# Fitting a minibinder to a glycine-rich loop of methylmalonyl-CoA mutase

The most distinctive residue at this site on methylmalonyl-CoA mutase was a glycine at the end of a helix, leading into a loop with two more glycines and an aspartate.

Target sequence: MERKRKLRVLVAKPGLDGHDRGARVIARGLRDAGFEVIYTGVHQTPEQIVNAAIQEDVDLVGLSCLSGAHLHLFSEVVRQLRAGGAGDITVIGGGIIPEEDIPRLKKAGIKHVFLPGTPIVEIVDWTLKNVRPDSRSGSPGKKAG

Starting minibinder, 63 residues: SLVEELKEIYKEYVKDPDDATEFVRYLREEYGMSRADAYRLARAFKNGGREEIEEKLEEILNQ

Modelled complex:
Amino acid sequence: MERKRKLRVLVAKPGLDGHDRGARVIARGLRDAGFEVIYTGVHQTPEQIVNAAIQEDVDLVGLSCLSGAHLHLFSEVVRQLRAGGAGDITVIGGGIIPEEDIPRLKKAGIKHVFLPGTPIVEIVDWTLKNVRPDSRSGSPGKKAG
Amino acid sequence: SLVEELKEIYKEYVKDPDDATEFVRYLREEYGMSRADAYRLARAFKNGGREEIEEKLEEILNQ
């Protein structure tokens, strides 16, 4: 297996939302596009999602919620990431998200919200344009010049 | 001491107590810490006393 740096994406469904079909399709599509994808399953607390993101050193967290609890749950993930020093990890949202809630999510730090039915290629393209790999390879601290 | 130096760095980089991102970046860049180790240390600076900070730092540097 080649050890080149791939973008690592955590796909998670916080709270009591048990609707995982869309998230599984998204996770598979992202894997097919060449990302390393970790899918945590359903019923994750914000703390569990944040701990997984930090432990796996991901570049992106994709949150999916169809239960209506997204304002609280997504915002709490972003808050805990920042508090843990992982505010550089990009967080996006999806699922059934009312359009009037999107500005509130963006104020809370959700970088983008994808509407239902968004083609995988659009999510991939957005990710490649907006998410940078971990700066490990770009940091001057480990290179002699 | 290293703990005192890191306390000064923490104070310099953590302007919002709910955002430790730049401090963790410093730890990762200057000491090569994993994100997980830097996260644990930053939590100790936010919530722990000197004893907890010293304990976490010793664990990280001795692994």

All structures and outcomes here were computed, and none was measured at the bench.

Initially, binder residues 18 to 24 lay along target residues Arg82 to Gly87, making several hydrogen bonds to their backbone. The binder's Arg28 and Arg35 paired with target aspartates, and its Tyr39 rested on target Ile54 and Gly84. Each mutant was made from, and compared with, the current lead, meaning the best binder up to that point.

## Helix 2 and the loop before it

The Glu29→Lys mutant's predicted affinity was about the same, so the mutation was not kept. The glutamate had only grazed target Ser139 and the lysine found no lasting partner, suggesting that charge mattered little here.

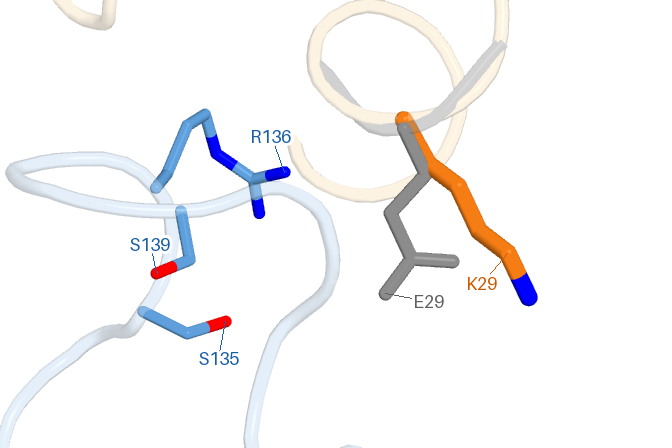
Glu29→Lys near target Ser135, Arg136 and Ser139, with the old side chain gray, the new one orange and target residues blue. The close-ups each come from a single predicted structure, whose polar contacts are dashed; some don't hold up in repeat predictions, and the text doesn't count them.

For Asp19→Glu, Ala20→Leu, Ala44→Arg and Asn47→Tyr, the prediction was weaker binding. Binder Asp19 had leaned on target Arg82 and Ala20 had bonded to its backbone, while the other two made no persistent contact. The mutant could not be placed reliably, leaving the cause unclear.

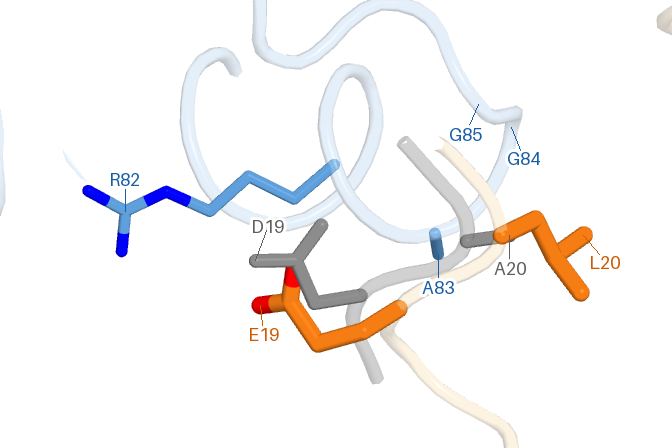
Ala20→Leu and Asp19→Glu beside target Arg82 to Gly85.

## Helix 3 and the neighboring face of helix 2

Modelled binding after Val24→Lys, Arg35→Gln, Ala36→Leu and Lys46→Ser was far worse than the current lead's. Binder Arg35 had lain against target Ile54 and Ile89 and formed salt bridges with Asp57 and Asp88. Neutral glutamine cannot replace those bridges, a plausible cause, although no dependable complex emerged to check.

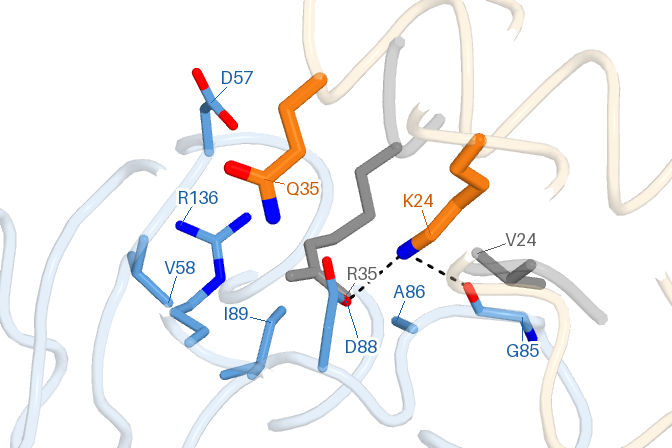
Arg35→Gln and Val24→Lys with target Asp57, Gly85 and Asp88.

The model suggested that Arg25→Gly, Glu29→Ser, Arg35→Leu and Tyr39→Trp severely hindered recognition, and it left the docking uncertain. Leucine removed the charge facing target Asp57 and Asp88, but glycine could also have loosened helix 2, and tryptophan could have crowded target Gly84.

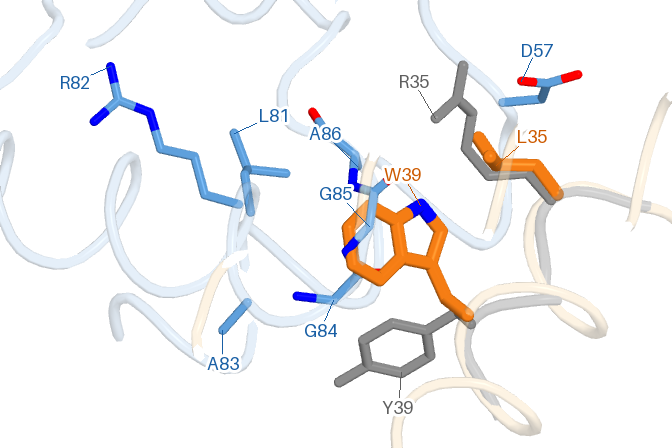
Arg35→Leu and Tyr39→Trp, overlaid on the earlier pose, with target Asp57 and Gly84.

Together, Asp19→Val, Ala20→Val, Val24→Ile and Arg35→Tyr were predicted to destabilize the complex greatly. No convincing arrangement was found. Tyrosine offered bulk without the arginine's charge, and the new branched side chains may have fitted poorly along target Arg82 to Gly85.

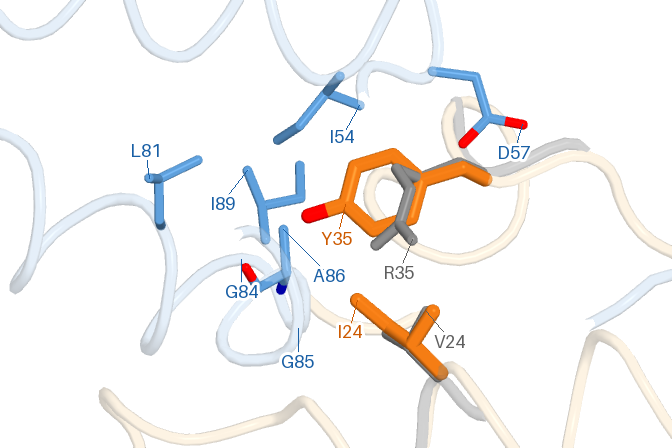
Arg35→Tyr and Val24→Ile, overlaid on the earlier pose, with target Ile54, Asp57 and Gly85.

The Tyr39→Phe mutant's computed affinity was roughly maintained, and the starting design stayed the current lead. Either ring sat on target Ile54 and Gly84, so the hydroxyl apparently added little. Binder Asp19 lost its contact with target Arg82 at no evident cost.

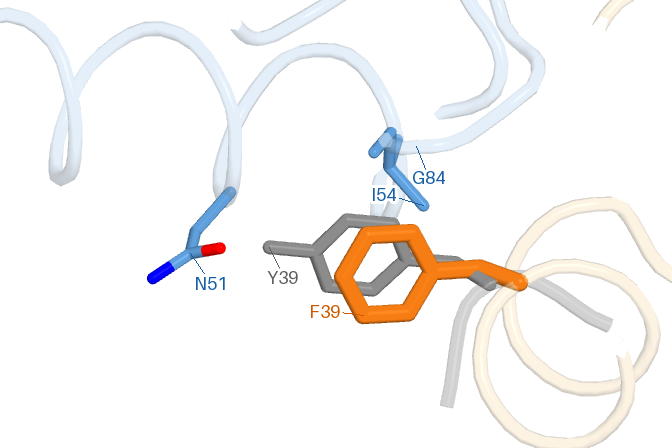
Tyr39→Phe with target Asn51, Ile54 and Gly84.

For Tyr39→Ser, the prediction was greatly improved binding, making this the current lead. Serine traded ring packing for a hydrogen bond to the backbone of target Gly84. Binder Arg35 also gained a bond to the backbone of target Gly85, while binder Thr21 and Ala36 settled against target Asp88 and Gln55, respectively. Glycine leaves its backbone accessible, and a short polar side chain probably let the binder nestle closer.

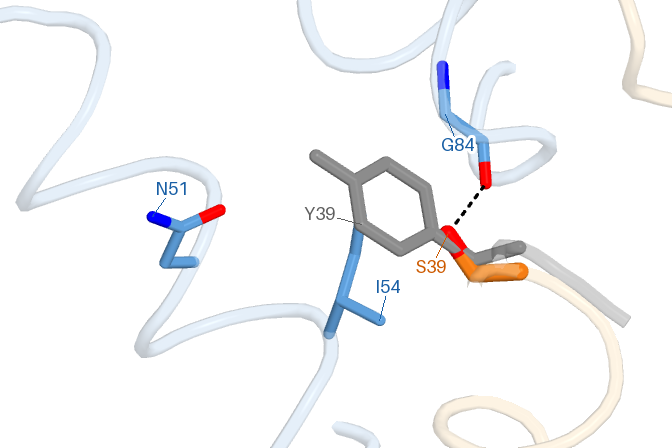
Tyr39→Ser with target Asn51, Ile54 and Gly84.

## Along helix 2 and around the rim

Predicted binding after Tyr13→Phe, Arg28→Glu, Glu29→Trp and Met33→Trp was far worse, with no trustworthy placement. Of these binder residues, only Arg28 had made a substantial contact, a salt bridge to target Asp57. Reversing its charge likely brought repulsion, though the added aromatics could have contributed.

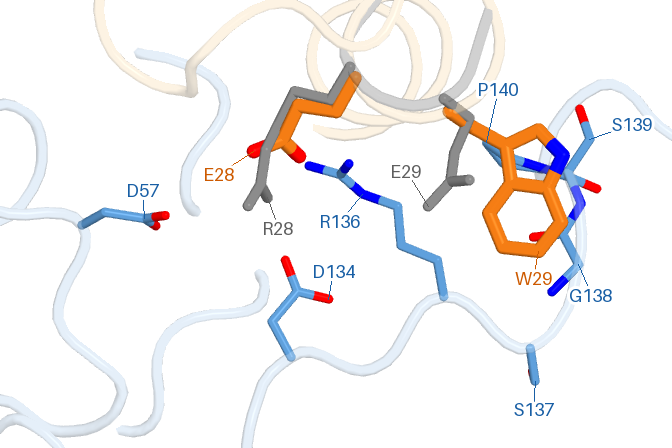
Glu29→Trp and Arg28→Glu, overlaid on the earlier pose, with target Asp57, Asp134 and Arg136.

The model suggested that Asp18→Phe, Ala20→Thr, Tyr26→Phe and Glu29→Tyr hindered recognition. The threonine added hydrogen bonds to the backbone of target Ala83 and Gly85, and the new tyrosine met target Pro140. However, binder Arg35 lost its own bond to Gly85, a loss that may have outweighed the additions.

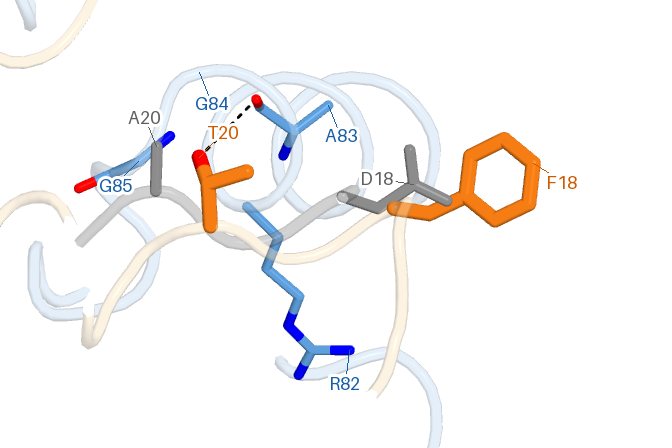
Ala20→Thr and Asp18→Phe beside target Arg82 to Gly85.

Combining Ala20→Leu, Glu22→Pro, Arg25→Lys and Arg43→Ile stabilized the modelled complex, and all four were carried forward. The binder shifted: its Leu20 kept the backbone bond to target Arg82 and added packing on Ala83, and its Thr21 reached target Gly85. Meanwhile, binder position 25 gave up a salt bridge to target Asp88 and contact with Pro140, and binder Arg35 lost its bond to target Gly85.

The nonpolar contact may have helped, as may a proline near the helix start. Neither was tested alone, and Ala20→Leu had already appeared in a poorer mutant.

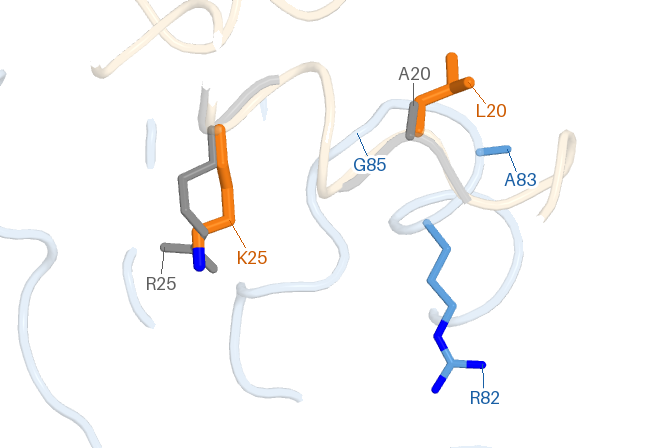
Ala20→Leu and Arg25→Lys, with the old binder overlaid on the new pose, near target Arg82, Ala83 and Gly85.

With Glu29→Lys, Ala44→Leu, Gly49→Thr and Asn62→Gly, predicted affinity increased, and this mutant became the current lead. None of these positions touched the target consistently before or after, so contacts did not explain the gain. Glu29→Lys alone had been neutral in the starting design.

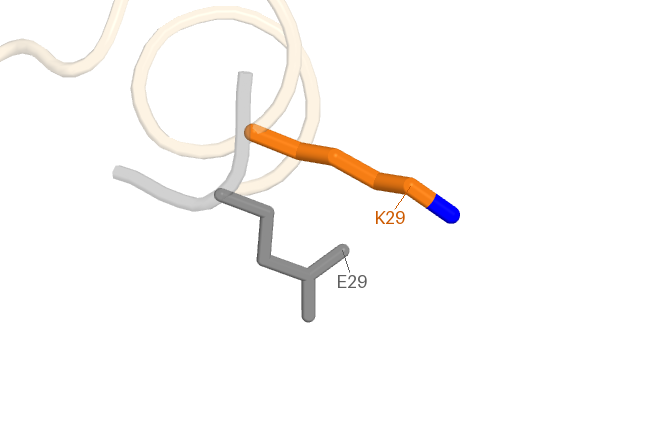
Glu29→Lys, with no target residue close enough to draw.

## Facing the glycine loop and the aspartates

For Asp18→Glu, Leu20→Arg, Thr21→Ser and Val24→Tyr, the prediction was much weaker binding with no clear geometry. Binder Thr21 had fitted against target Gly85, Gly87 and Asp88, with binder Leu20 and Val24 covering Ala83 and Gly85. Removing threonine's methyl group while enlarging its neighbors probably spoiled that close fit.

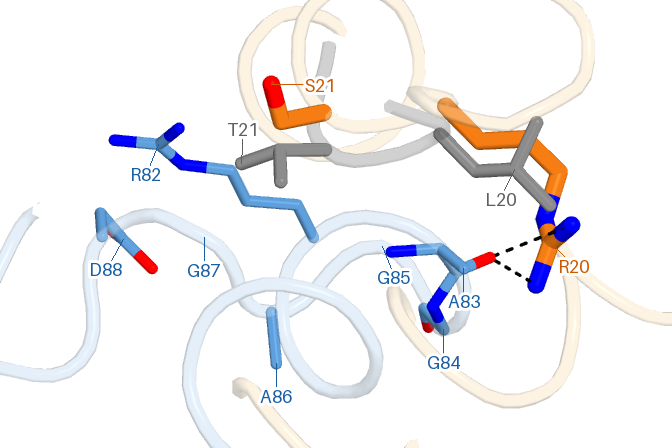
Thr21→Ser and Leu20→Arg along target Arg82 to Asp88.

Expected binding after Asp18→Trp, Asp19→Trp, Leu20→Trp and Arg35→Lys was far worse. In the current lead, Arg35 bridged target Asp57, Asp88 and Asp134. Lysine kept the charge but lacked the broad guanidinium group suited to several partners. With three consecutive tryptophans and no reliable structure, however, it could not be singled out.

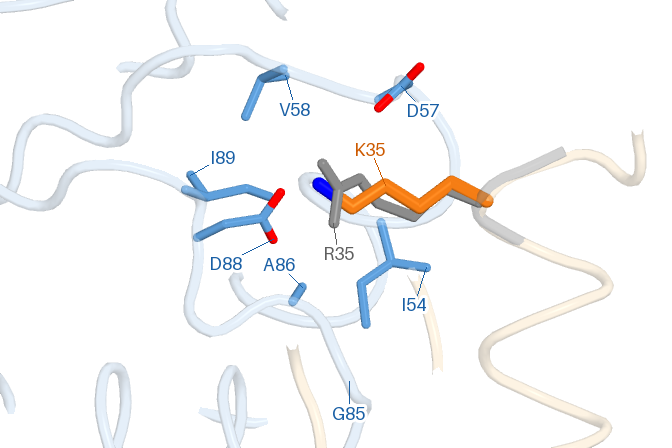
Arg35→Lys, overlaid on the earlier pose, with target Ile54, Asp57 and Asp88.

The model suggested that Asp18→Tyr, Thr21→Val, Val24→Glu and Arg35→Met strongly hindered recognition. The binding mode was unresolved, but valine lacked the hydroxyl that had bonded to the backbone of target Gly87. Methionine could form no salt bridges, and the glutamate may have been repelled by the acidic patch.

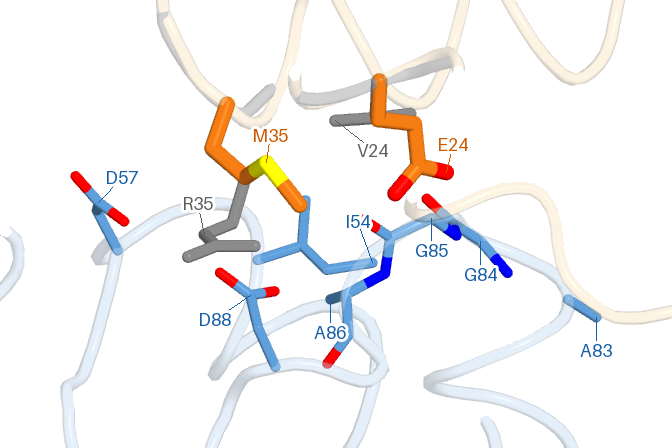
Arg35→Met and Val24→Glu, overlaid on the earlier pose, with target Asp57, Gly85 and Asp88.

The computed outcome of Asp19→Phe, Thr21→Leu, Arg28→Pro and Arg35→Leu was a much less stable complex, with no credible docking. Both arginines serving the target's aspartates were gone, along with the threonine hydroxyl, and proline may have distorted helix 2.

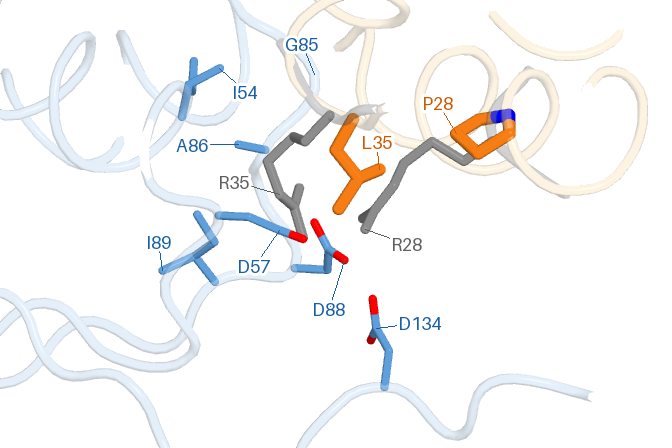
Arg35→Leu and Arg28→Pro, overlaid on the earlier pose, with target Asp57, Asp88 and Asp134.

With Asp18→Lys, Asp19→Ala, Val24→Thr and Arg35→Met, predicted affinity fell sharply and the binder's position became uncertain. Methionine might mimic arginine's nonpolar stem against target Ile54 and Ile89, but not its charged tip. Packing on target Arg82 and Gly85 may also have suffered.

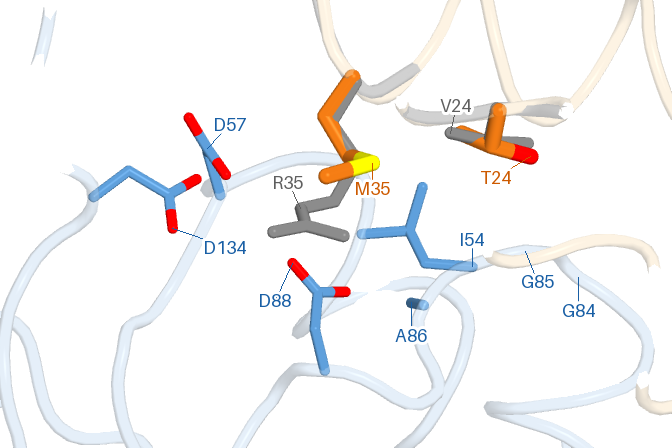
Arg35→Met and Val24→Thr, overlaid on the earlier pose, with target Asp57, Gly85 and Asp88.

## Around target Ile54

For Ser39→Gln, the prediction was much weaker binding. Glutamine lay against target Ile54 and Gly84 without serine's hydrogen bond, and binder Arg35 lost its packing on target Asp57. Tyrosine and phenylalanine had sat much the same way, suggesting that polarity alone was insufficient and the side chain also had to be short.

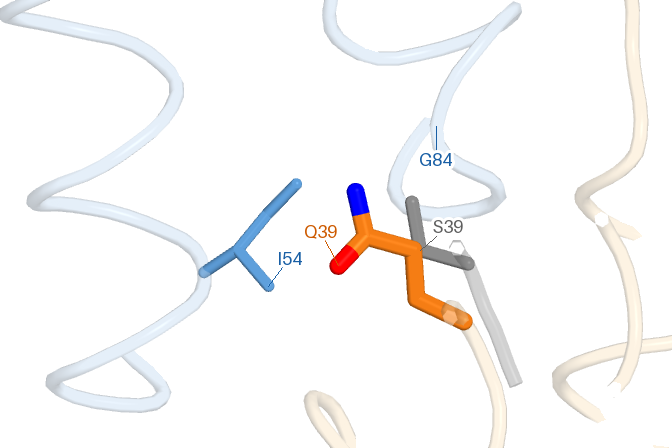
Ser39→Gln with target Ile54 and Gly84.

Modelled binding after Leu20→Ile, Thr21→Val, Arg28→Lys and Arg35→Ile was far worse, and no firm pose emerged. Three mutations looked conservative, yet the set removed both the hydroxyl facing target Gly87 and the charge shared among three target aspartates, which probably accounted for much of the drop.

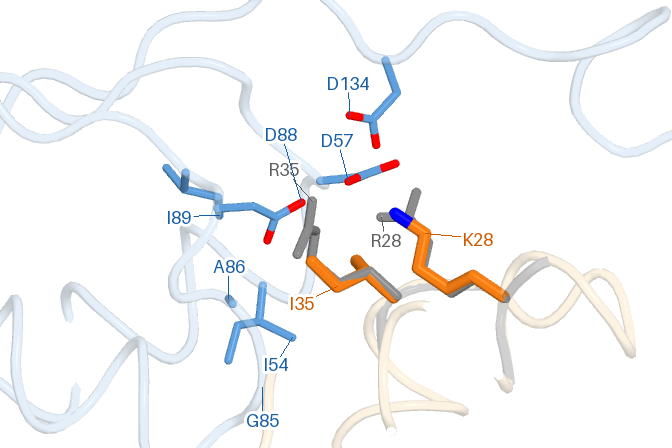
Arg35→Ile and Arg28→Lys, overlaid on the earlier pose, with target Asp57, Asp88 and Asp134.

## The whole interface

The best design carried Ala20→Leu, Glu22→Pro, Arg25→Lys, Glu29→Lys, Tyr39→Ser, Arg43→Ile, Ala44→Leu, Gly49→Thr and Asn62→Gly. It was predicted to bind far better than the start, through a confidently modelled interface.

Final sequence: SLVEELKEIYKEYVKDPDDLTPFVKYLRKEYGMSRADASRLAILFKNGTREEIEEKLEEILGQ

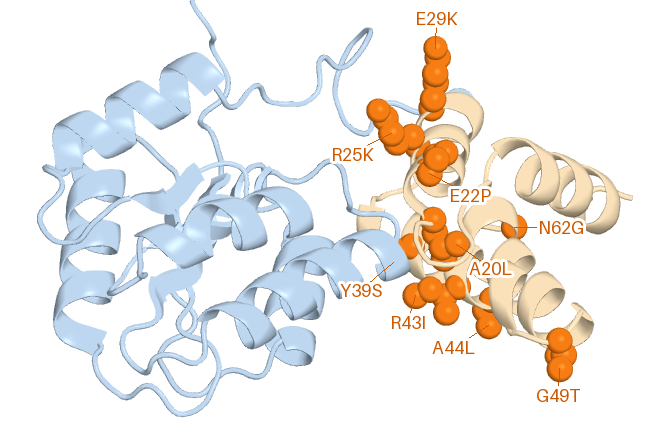
The final complex, with the target pale blue, the binder pale orange and side chains that differ from the start shown as orange spheres.

The predictions favored a binder that followed the target's exposed backbone closely and met its aspartates with arginines. The clearest evidence came from single mutations at binder position 39, where a small serine bonded to target Gly84 far outperformed tyrosine and glutamine.

The other preferences were inferred from combined mutations. The favored binder kept Arg35 among target Asp57, Asp88 and Asp134, supported by its own Arg28, and every mutant replacing either arginine fared far worse. Along the target loop, it used backbone hydrogen bonds from positions 18 and 20, a threonine hydroxyl at 21, and moderate nonpolar side chains at 20 and 24. The predictions argued against lengthening residue 39, crowding the glycine loop, or removing positive charge at 28 and 35.